# Side-chain chemistry at a minibinder interface with a transposase domain

A surface that mixes hydrophobic side chains, exposed backbone and acidic residues asks a binder to cover nonpolar patches without stranding polar groups. Such a site, formed by helices, strands and loops, was examined on a Tc1-like transposase DDE domain-containing protein from Alphaproteobacteria. All structures and outcomes here were computed, and none was tested experimentally.

Target sequence: MRPDVARKRRRWKRVQAGLDPHRLVFIDETWVKTNMAPLRGWGPKGMRVLGRAPHGKWRTLTFLAALRTNGLKAPCVFDGPINGEAFRAWVAQMLVTELSPGDIVVMDNLGSHKGAETRNLIRSAGARLWFLPPYSPDLNPIEQTFAKIKQAMRTAQERTAEAVTKRTGEIVTDISSTECNNYLVNAGYASAET

Starting minibinder, 84 residues: MSAEEVKKKFEKLLSELEEAIEKKDVDRGVEVVEDIHDLVFDIDKETALKYLRELLKFVREKGAHLEVRFVANTAFFDIFDYGP

Computed backbone of the complex, before any changes:
């Protein structure tokens, strides 16, 4: 691990347990594909059966959400890769309605979505924007939410963007407040339920 | 469909959505949001987004179930990313 990354991670870990979990809002995006592969156990060497399944018609959708200790907020699906304009629209129309003064919005330090407009929108709700250290998905508890969603989608094997969207909507309702709190605790943040 | 006809139908669908939310009928709420999405799909983008912003506010203020809010959020982005 690069020394500068290690220092940033140590700094973050030093303060994270002292943060009020009710003020934390973790945001991120992940890809969800139509006809996601079945559970692990692909053919030899991990190869799929070429030319025998409709894999050439895969669609990539973007799932975008915010995680609080008590639940998933502002979930949506975007058809295709999300761009900076769409991300800012999500912040303006959906995320900021979930924010209260004193909230801390946390996102990764990567991607094209960073910018003054995003920070200004979050600040307008009285919240602050913090960036995670580089290469630190373990410090973002929303990744555990994405893992649950992706596992459920692999079992469902939906083949169209419409079906994936509908199934994703059902899956997000299965994520309990207790699970959300556990995700924060697993990532090193304080528990809201203790 | 005329602008007035769209407005009247949108208001009717919001009334149906309110009823579904009050009854905690999640499946009906999702259906009504999908009907609103279909209603605004064929009108000009700026006006469609105006209706969808009103829908987003409505489901938030009425405390709609997360699945209903998810479908509304997703409908907004379907139109937002639609061509000019």
């Amino acid at each position: 691990m690069r020394p500068d990354v290690a220092r940033k991670r140590r700094r973050w870990k030093r303060v994270q347990a002292g943060l009020d979990p009710h003020r934390l809002v973790f945001i991120d995006e992940t890809w969800v594909k139509t006809n996601m592969a079945p559970l692990r156990g692909w053919g030899p060497k991990g190869m799929r059966v070429l030319g025998r399944a409709p894999h050439g018609k895969w669609r990539t959708l973007t799932f975008l959400a915010a995680l609080r200790t008590n639940g998933l907020k502002a979930p949506c699906v975007f058809d295709g890769p999300i761009n900076g304009e769409a991300f800012r629209a999500w912040v303006a129309q959906m995320l900021v309605t979930e924010l209260s003064p004193g909230d801390i919005v946390v996102m990764d330090n990567l991607g094209s979505h960073k910018g003054a407009e995003t920070r200004n929108l979050i600040r307008s709700a009285g919240a602050r924007l913090w960036f995670l250290p580089p290469y630190s998905p373990d410090l973002n508890p929303i990744e555990q939410t994405f893992a649950k969603i992706k596992q459920a989608m692999r079992t469902a094997q939906e083949r169209t963007a419409e079906a994936v969207t509908k199934r994703t909507g059902e899956i997000v309702t299965d994520i309990s407040s207790t699970e959300c709190n556990n995700y924060l605790v697993n990532a090193g943040y304080a528990s809201a339920e203790t | 469909m005329s602008a007035e006809e769209v407005k009247k139908k949108f208001e009717k669908l919001l009334s149906e959505l309110e009823e579904a939310i009050e009854k905690k009928d999640v499946d009906r709420g999702v259906e009504v949001v999908e009907d609103i999405h279909d209603l605004v799909f064929d009108i000009d983008k700026e006006t469609a987004l105006k209706y969808l912003r009103e829908l987003l506010k409505f489901v938030r203020e009425k405390g709609a179930h997360l699945e209903v809010r998810f479908v509304a959020n997703t409908a907004f982005f379907d139109i937002f990313d639609y061509g000019p």

Each step mutated the binder and compared the variant with the reference, the best design up to that point.

## 1. Positions 73 and 74

The mutations were N to I at position 73 and T to F at position 74. In the binder's fourth helix, N73 and T74 had hydrogen-bonded to the backbone of target P75 and V77, respectively. The variant was predicted to bind far more weakly than the reference. It had no reliable pose, plausibly because neither new side chain could form those bonds.

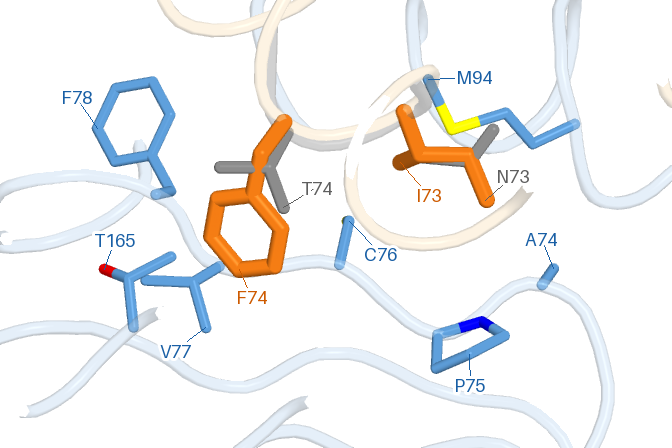
Binder positions 73 (N to I) and 74 (T to F) near target P75 and V77, with old side chains gray, new ones orange and target residues blue. These views use one predicted model apiece and draw its polar contacts as dashes; the text counts only contacts that most of the models share.

## 2. Positions 69 and 70

This step combined R to H at position 69 with F to Q at position 70. Binder R69 had formed a salt bridge with target E98, while F70 lay against target F63, P75, C76, V77, T165, T168 and G169. The result was a much looser binder in the model. Its placement was uncertain, and losing either the charge or the nonpolar ring could have been responsible.

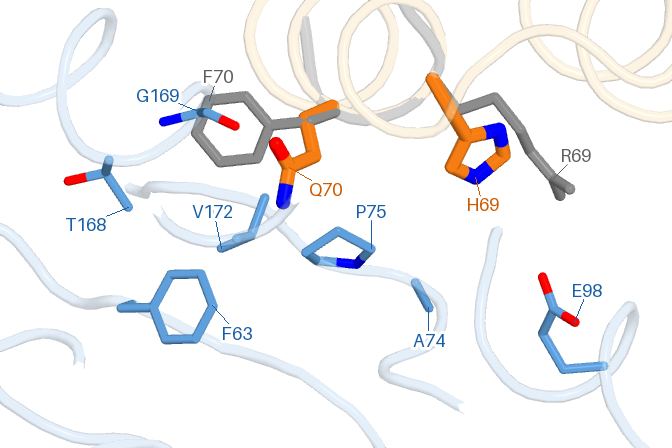
Binder positions 69 (R to H) and 70 (F to Q) near target F63, P75 and E98.

## 3. Position 70

The sole mutation was F to I at position 70, where the ring had bridged target strand and helix residues. Predicted binding deteriorated sharply. No dependable pose emerged, suggesting that hydrophobicity alone could not replace a broad, flat ring.

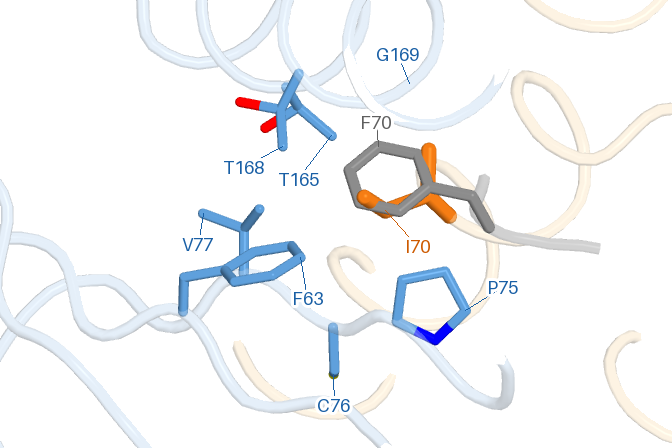
Binder position 70 (F to I) among target F63, P75, V77 and T168.

## 4. Positions 70 and 76

F to W at position 70 accompanied F to I at position 76. Binder F70 had occupied the patch around target P75, and F76 had rested on target helix residues Q93 and M94. The pair made for a far worse predicted binder. Without a trustworthy pose, crowding by tryptophan could not be separated from poorer coverage by isoleucine.

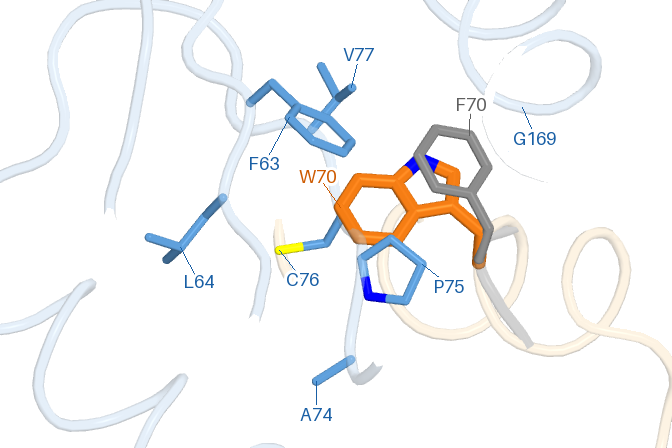
Binder position 70 (F to W) near target F63, P75 and V77.

## 5. Position 76

F to H at position 76 replaced the ring lying over target Q93 and M94. The variant was computed to engage the target much less strongly than the reference did. It could not be placed with confidence; the smaller, more polar imidazole probably covered methionine poorly.

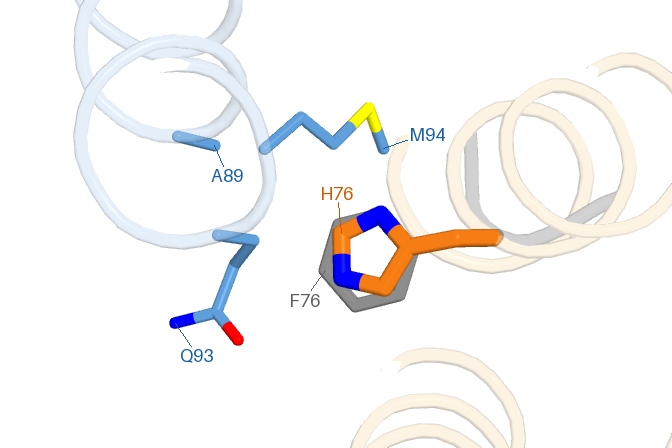
Binder position 76 (F to H) beside target A89, Q93 and M94.

## 6. Positions 76 and 77

The mutations were F to V at position 76 and F to D at position 77. Binder F76 had covered target Q93 and M94, and F77 had touched target C76, F78, A86, A89, W90 and M94. The change seemed to hurt predicted binding badly. No pose was well defined, consistent with lost hydrophobic bulk and a charge introduced into nonpolar surroundings.

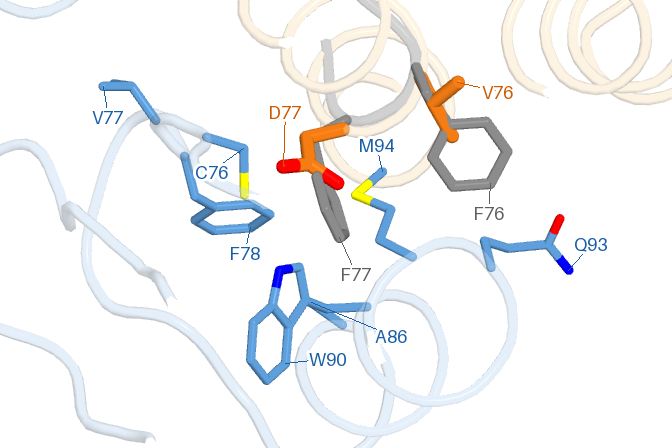
Binder positions 76 (F to V) and 77 (F to D) near target F78, W90 and M94.

## 7. Position 77

F to L at position 77 altered the side chain lodged between the target strand bearing C76 and the helix bearing W90. The variant was predicted to bind far more tightly and became the reference. Leucine touched only target C76, F78 and M94, while binder D81 gained a hydrogen bond to target N83. A smaller, more flexible hydrophobe may have let the binder helix settle better.

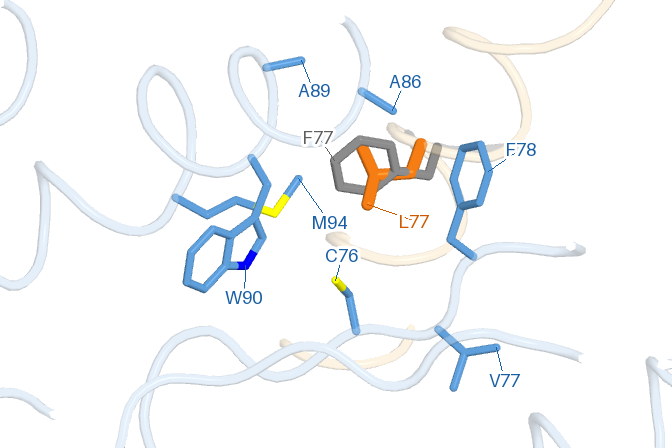
Binder position 77 (F to L) among target C76, F78, W90 and M94.

## 8. Positions 73 and 80

N to I at position 73 was paired with F to W at position 80. Binder N73 had bonded to the target P75 backbone, and F80 had covered target E85, A86 and A89. The model gave a much looser binder. Its pose was unresolved, leaving both the lost amide and the enlarged ring as possible causes.

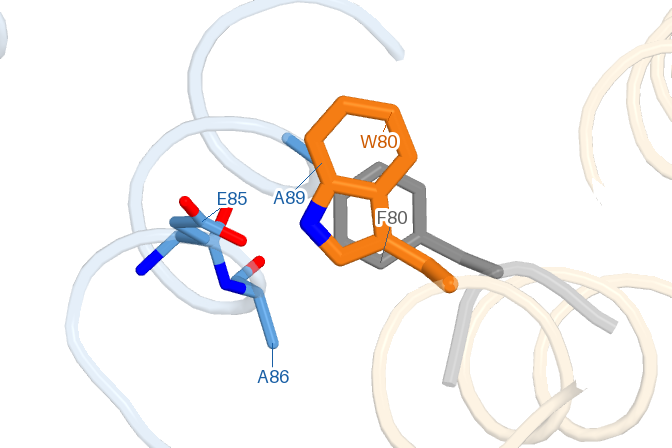
Binder position 80 (F to W) beside target E85, A86 and A89.

## 9. Positions 31 and 77

This step made E to D at position 31 and L to D at position 77. Binder E31, in the second helix, had no persistent target contact; L77 had touched target C76, F78 and M94. Computed binding deteriorated greatly. The binder adopted another pose, with D31 forming a salt bridge to target R128, and D77 touching target K8 and pairing with target R11. The cost of burying aspartate probably disfavored the original site.

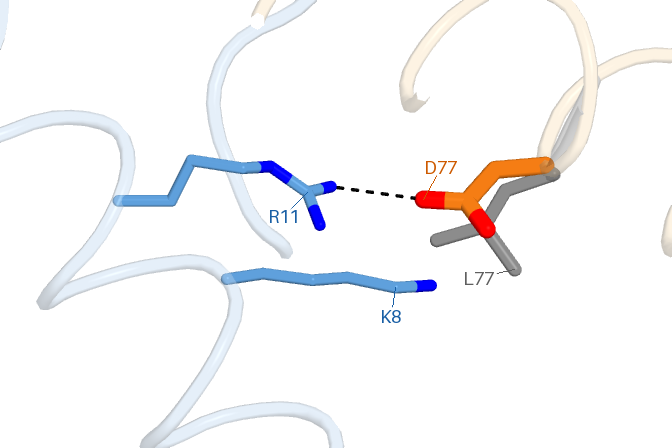
Binder position 77 (L to D) with target K8 and R11.

## 10. Positions 67 and 78

The mutations were E to R at position 67 and D to Q at position 78. Binder E67 had touched target G169, E170 and T173, bringing like charges together at E170; D78 had no lasting contact. Together they made for a better predicted binder, and both were carried forward. R67 lay against target T173, Q78 grazed target V77 and T165, and binder L77 exchanged target F78 for W90. Relief of repulsion was a plausible cause, although neither mutation was tested alone.

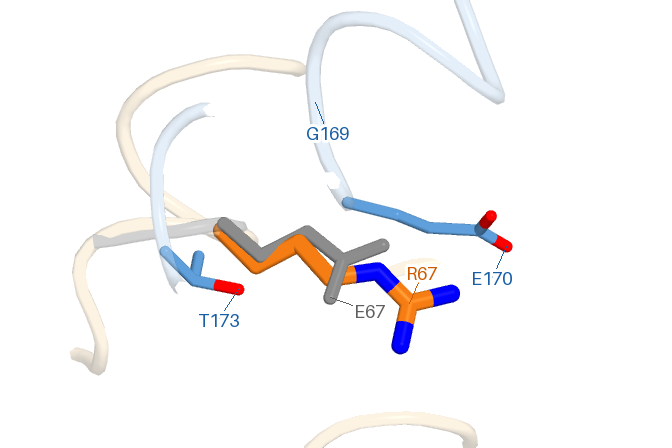
Binder position 67 (E to R) near target G169, E170 and T173.

## 11. Positions 81 and 82

D to F at position 81 and Y to H at position 82 altered the binder's terminal loop. D81 had touched target F78 and hydrogen-bonded to target N83, whereas Y82 made no regular contact. The variant was predicted to engage the target about as strongly as the reference, which was retained. F81 lay against target F78 and N83, and H82 bonded to the target D79 backbone. These gains may have offset the lost aspartate bond.

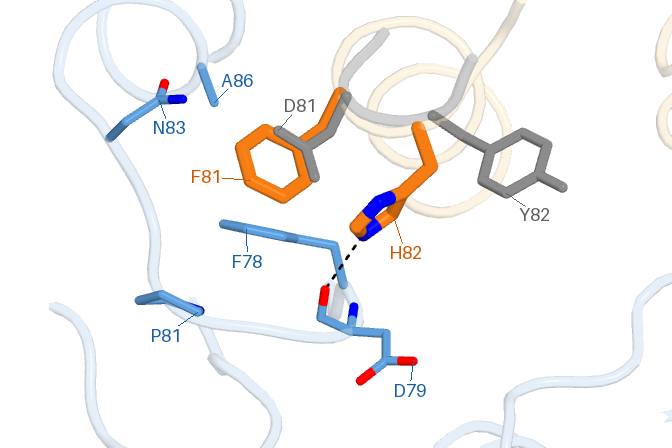
Binder positions 81 (D to F) and 82 (Y to H) near target F78, D79 and N83.

## 12. Positions 76 and 81

F to I at position 76 came with D to Y at position 81. Binder F76 had covered target Q93 and M94, and D81 had met target F78 and N83. The change appeared to hurt computed binding severely. I76 only brushed its partners, Y81 touched target F78 and A86, and binder F80 lost target E85 and A86. Given step 5, losing phenylalanine at position 76 was the likelier cause.

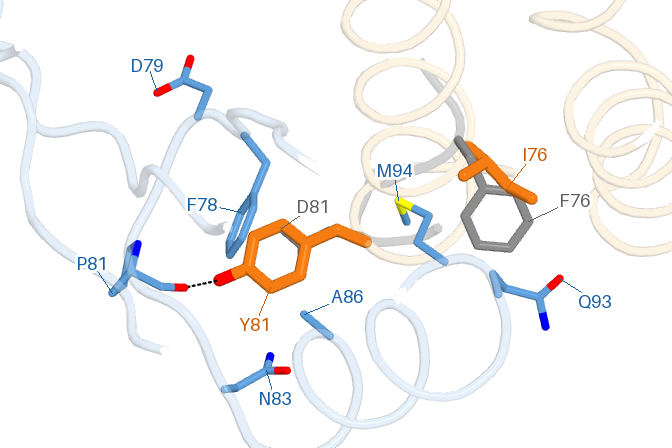
Binder positions 76 (F to I) and 81 (D to Y) near target F78, A86, Q93 and M94.

## 13. Positions 66 and 77

The mutations were L to V at position 66 and L to Y at position 77. Binder L66 had touched target P75, and L77 had touched target C76, W90 and M94. The variant was expected to bind far more weakly. Yet V66 added target V172, and Y77 added target L64, F78 and A86, with hydrogen bonds to the A86 and W90 backbone. These contacts did not explain the loss, although step 7 suggested that an aromatic ring fitted position 77 less well.

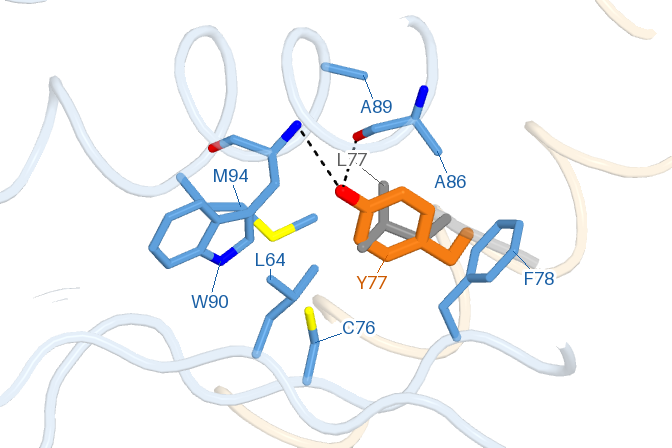
Binder position 77 (L to Y) among target L64, F78, A86 and W90.

## 14. Positions 82 and 84

Y to H at position 82 and P to R at position 84 replaced binder loop residues without sustained target contacts. The result was a tighter predicted binder, which became the reference. H82 and the backbone of binder F80 hydrogen-bonded to target N83, binder F76 reached target A89, and binder L77 reached target A86; R84 remained unengaged. The terminus may have seated better, but histidine had brought no net gain in step 11, so credit remained with the pair.

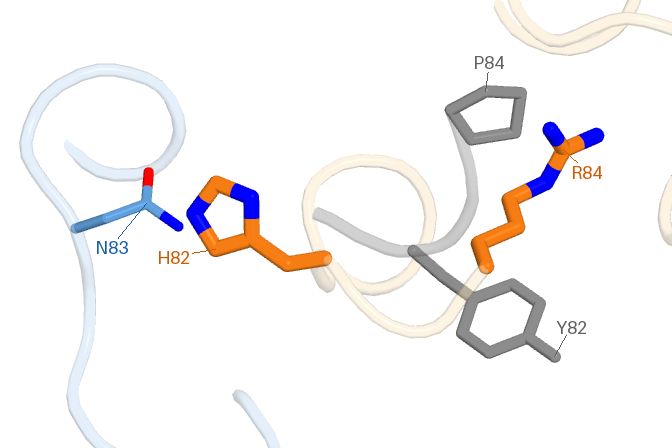
Binder positions 82 (Y to H) and 84 (P to R) with target N83.

## 15. Position 80

F to A at position 80 removed the ring covering target E85, A86 and A89, from a residue whose backbone had bonded to target N83. Predicted binding deteriorated. A80 held no stable contact, and binder F76 and L77 lost target A89 and A86, respectively. The ring had probably steadied this end of the helix.

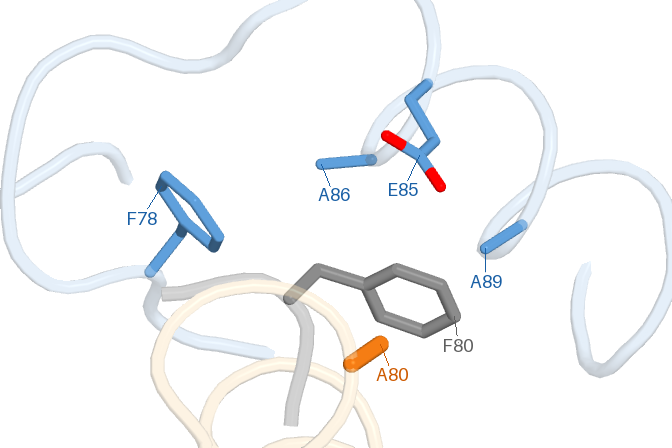
Binder position 80 (F to A) near target E85, A86 and A89.

## 16. Positions 56 and 60

L to S at position 56 and R to Q at position 60 altered the binder's third helix, where L56 had touched target M94 and R60 had touched target T97. The pair made for a worse binder in the model. S56 met target Q93 and Q60 hydrogen-bonded to target E98, but binder N73 lost its bond to the target P75 backbone. The new polar contacts apparently could not repay this loss and the reduced coverage of methionine.

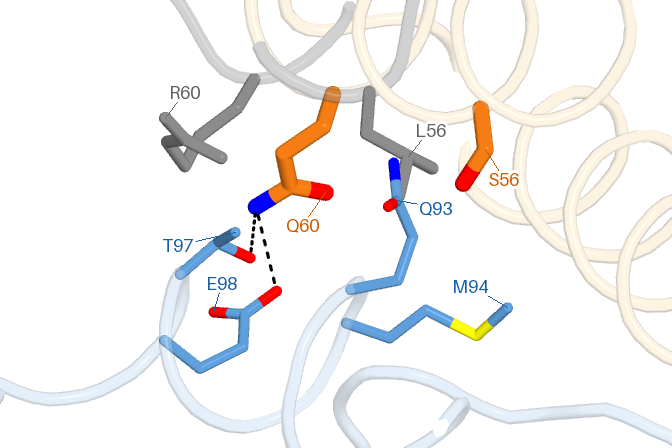
Binder positions 56 (L to S) and 60 (R to Q) near target Q93, M94, T97 and E98.

## The resulting design

The best design came from step 14 and carried the mutations of steps 7, 10 and 14. It had a confidently modelled interface and was predicted to bind far better than the starting design.

Final sequence: MSAEEVKKKFEKLLSELEEAIEKKDVDRGVEVVEDIHDLVFDIDKETALKYLRELLKFVREKGAHLRVRFVANTAFLQIFDHGR

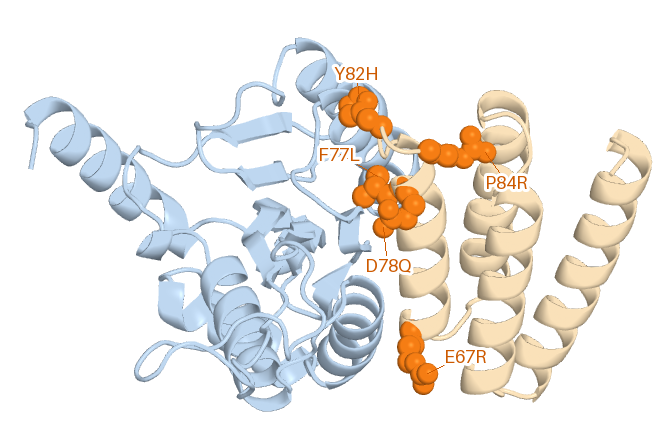
The final complex, with the target pale blue, the binder pale orange and side chains differing from the start as orange spheres.

## What the predictions favor

The binder's fourth helix carried most of the interface. The predictions favored phenylalanine at binder position 70, against target P75 to V77 and T165 to G169; at 76, over target Q93 and M94; and at 80, over target A86 and A89. Position 77 favored leucine over phenylalanine, and variants with tyrosine or aspartate there fared badly.

Evidence for the polar positions came only from paired mutations. It favored keeping binder N73 and T74 as hydrogen-bond partners for the target backbone and R69 opposite target E98, along with L56 and R60 in the third helix. It also supported R67 with Q78, in place of acidic residues, and H82 with R84 in the loop near target N83.

The predictions argued against shrinking the phenylalanines at 70, 76 and 80, burying charge at 77, or placing an acid beside target E170. Additional contacts alone did not ensure tighter predicted binding.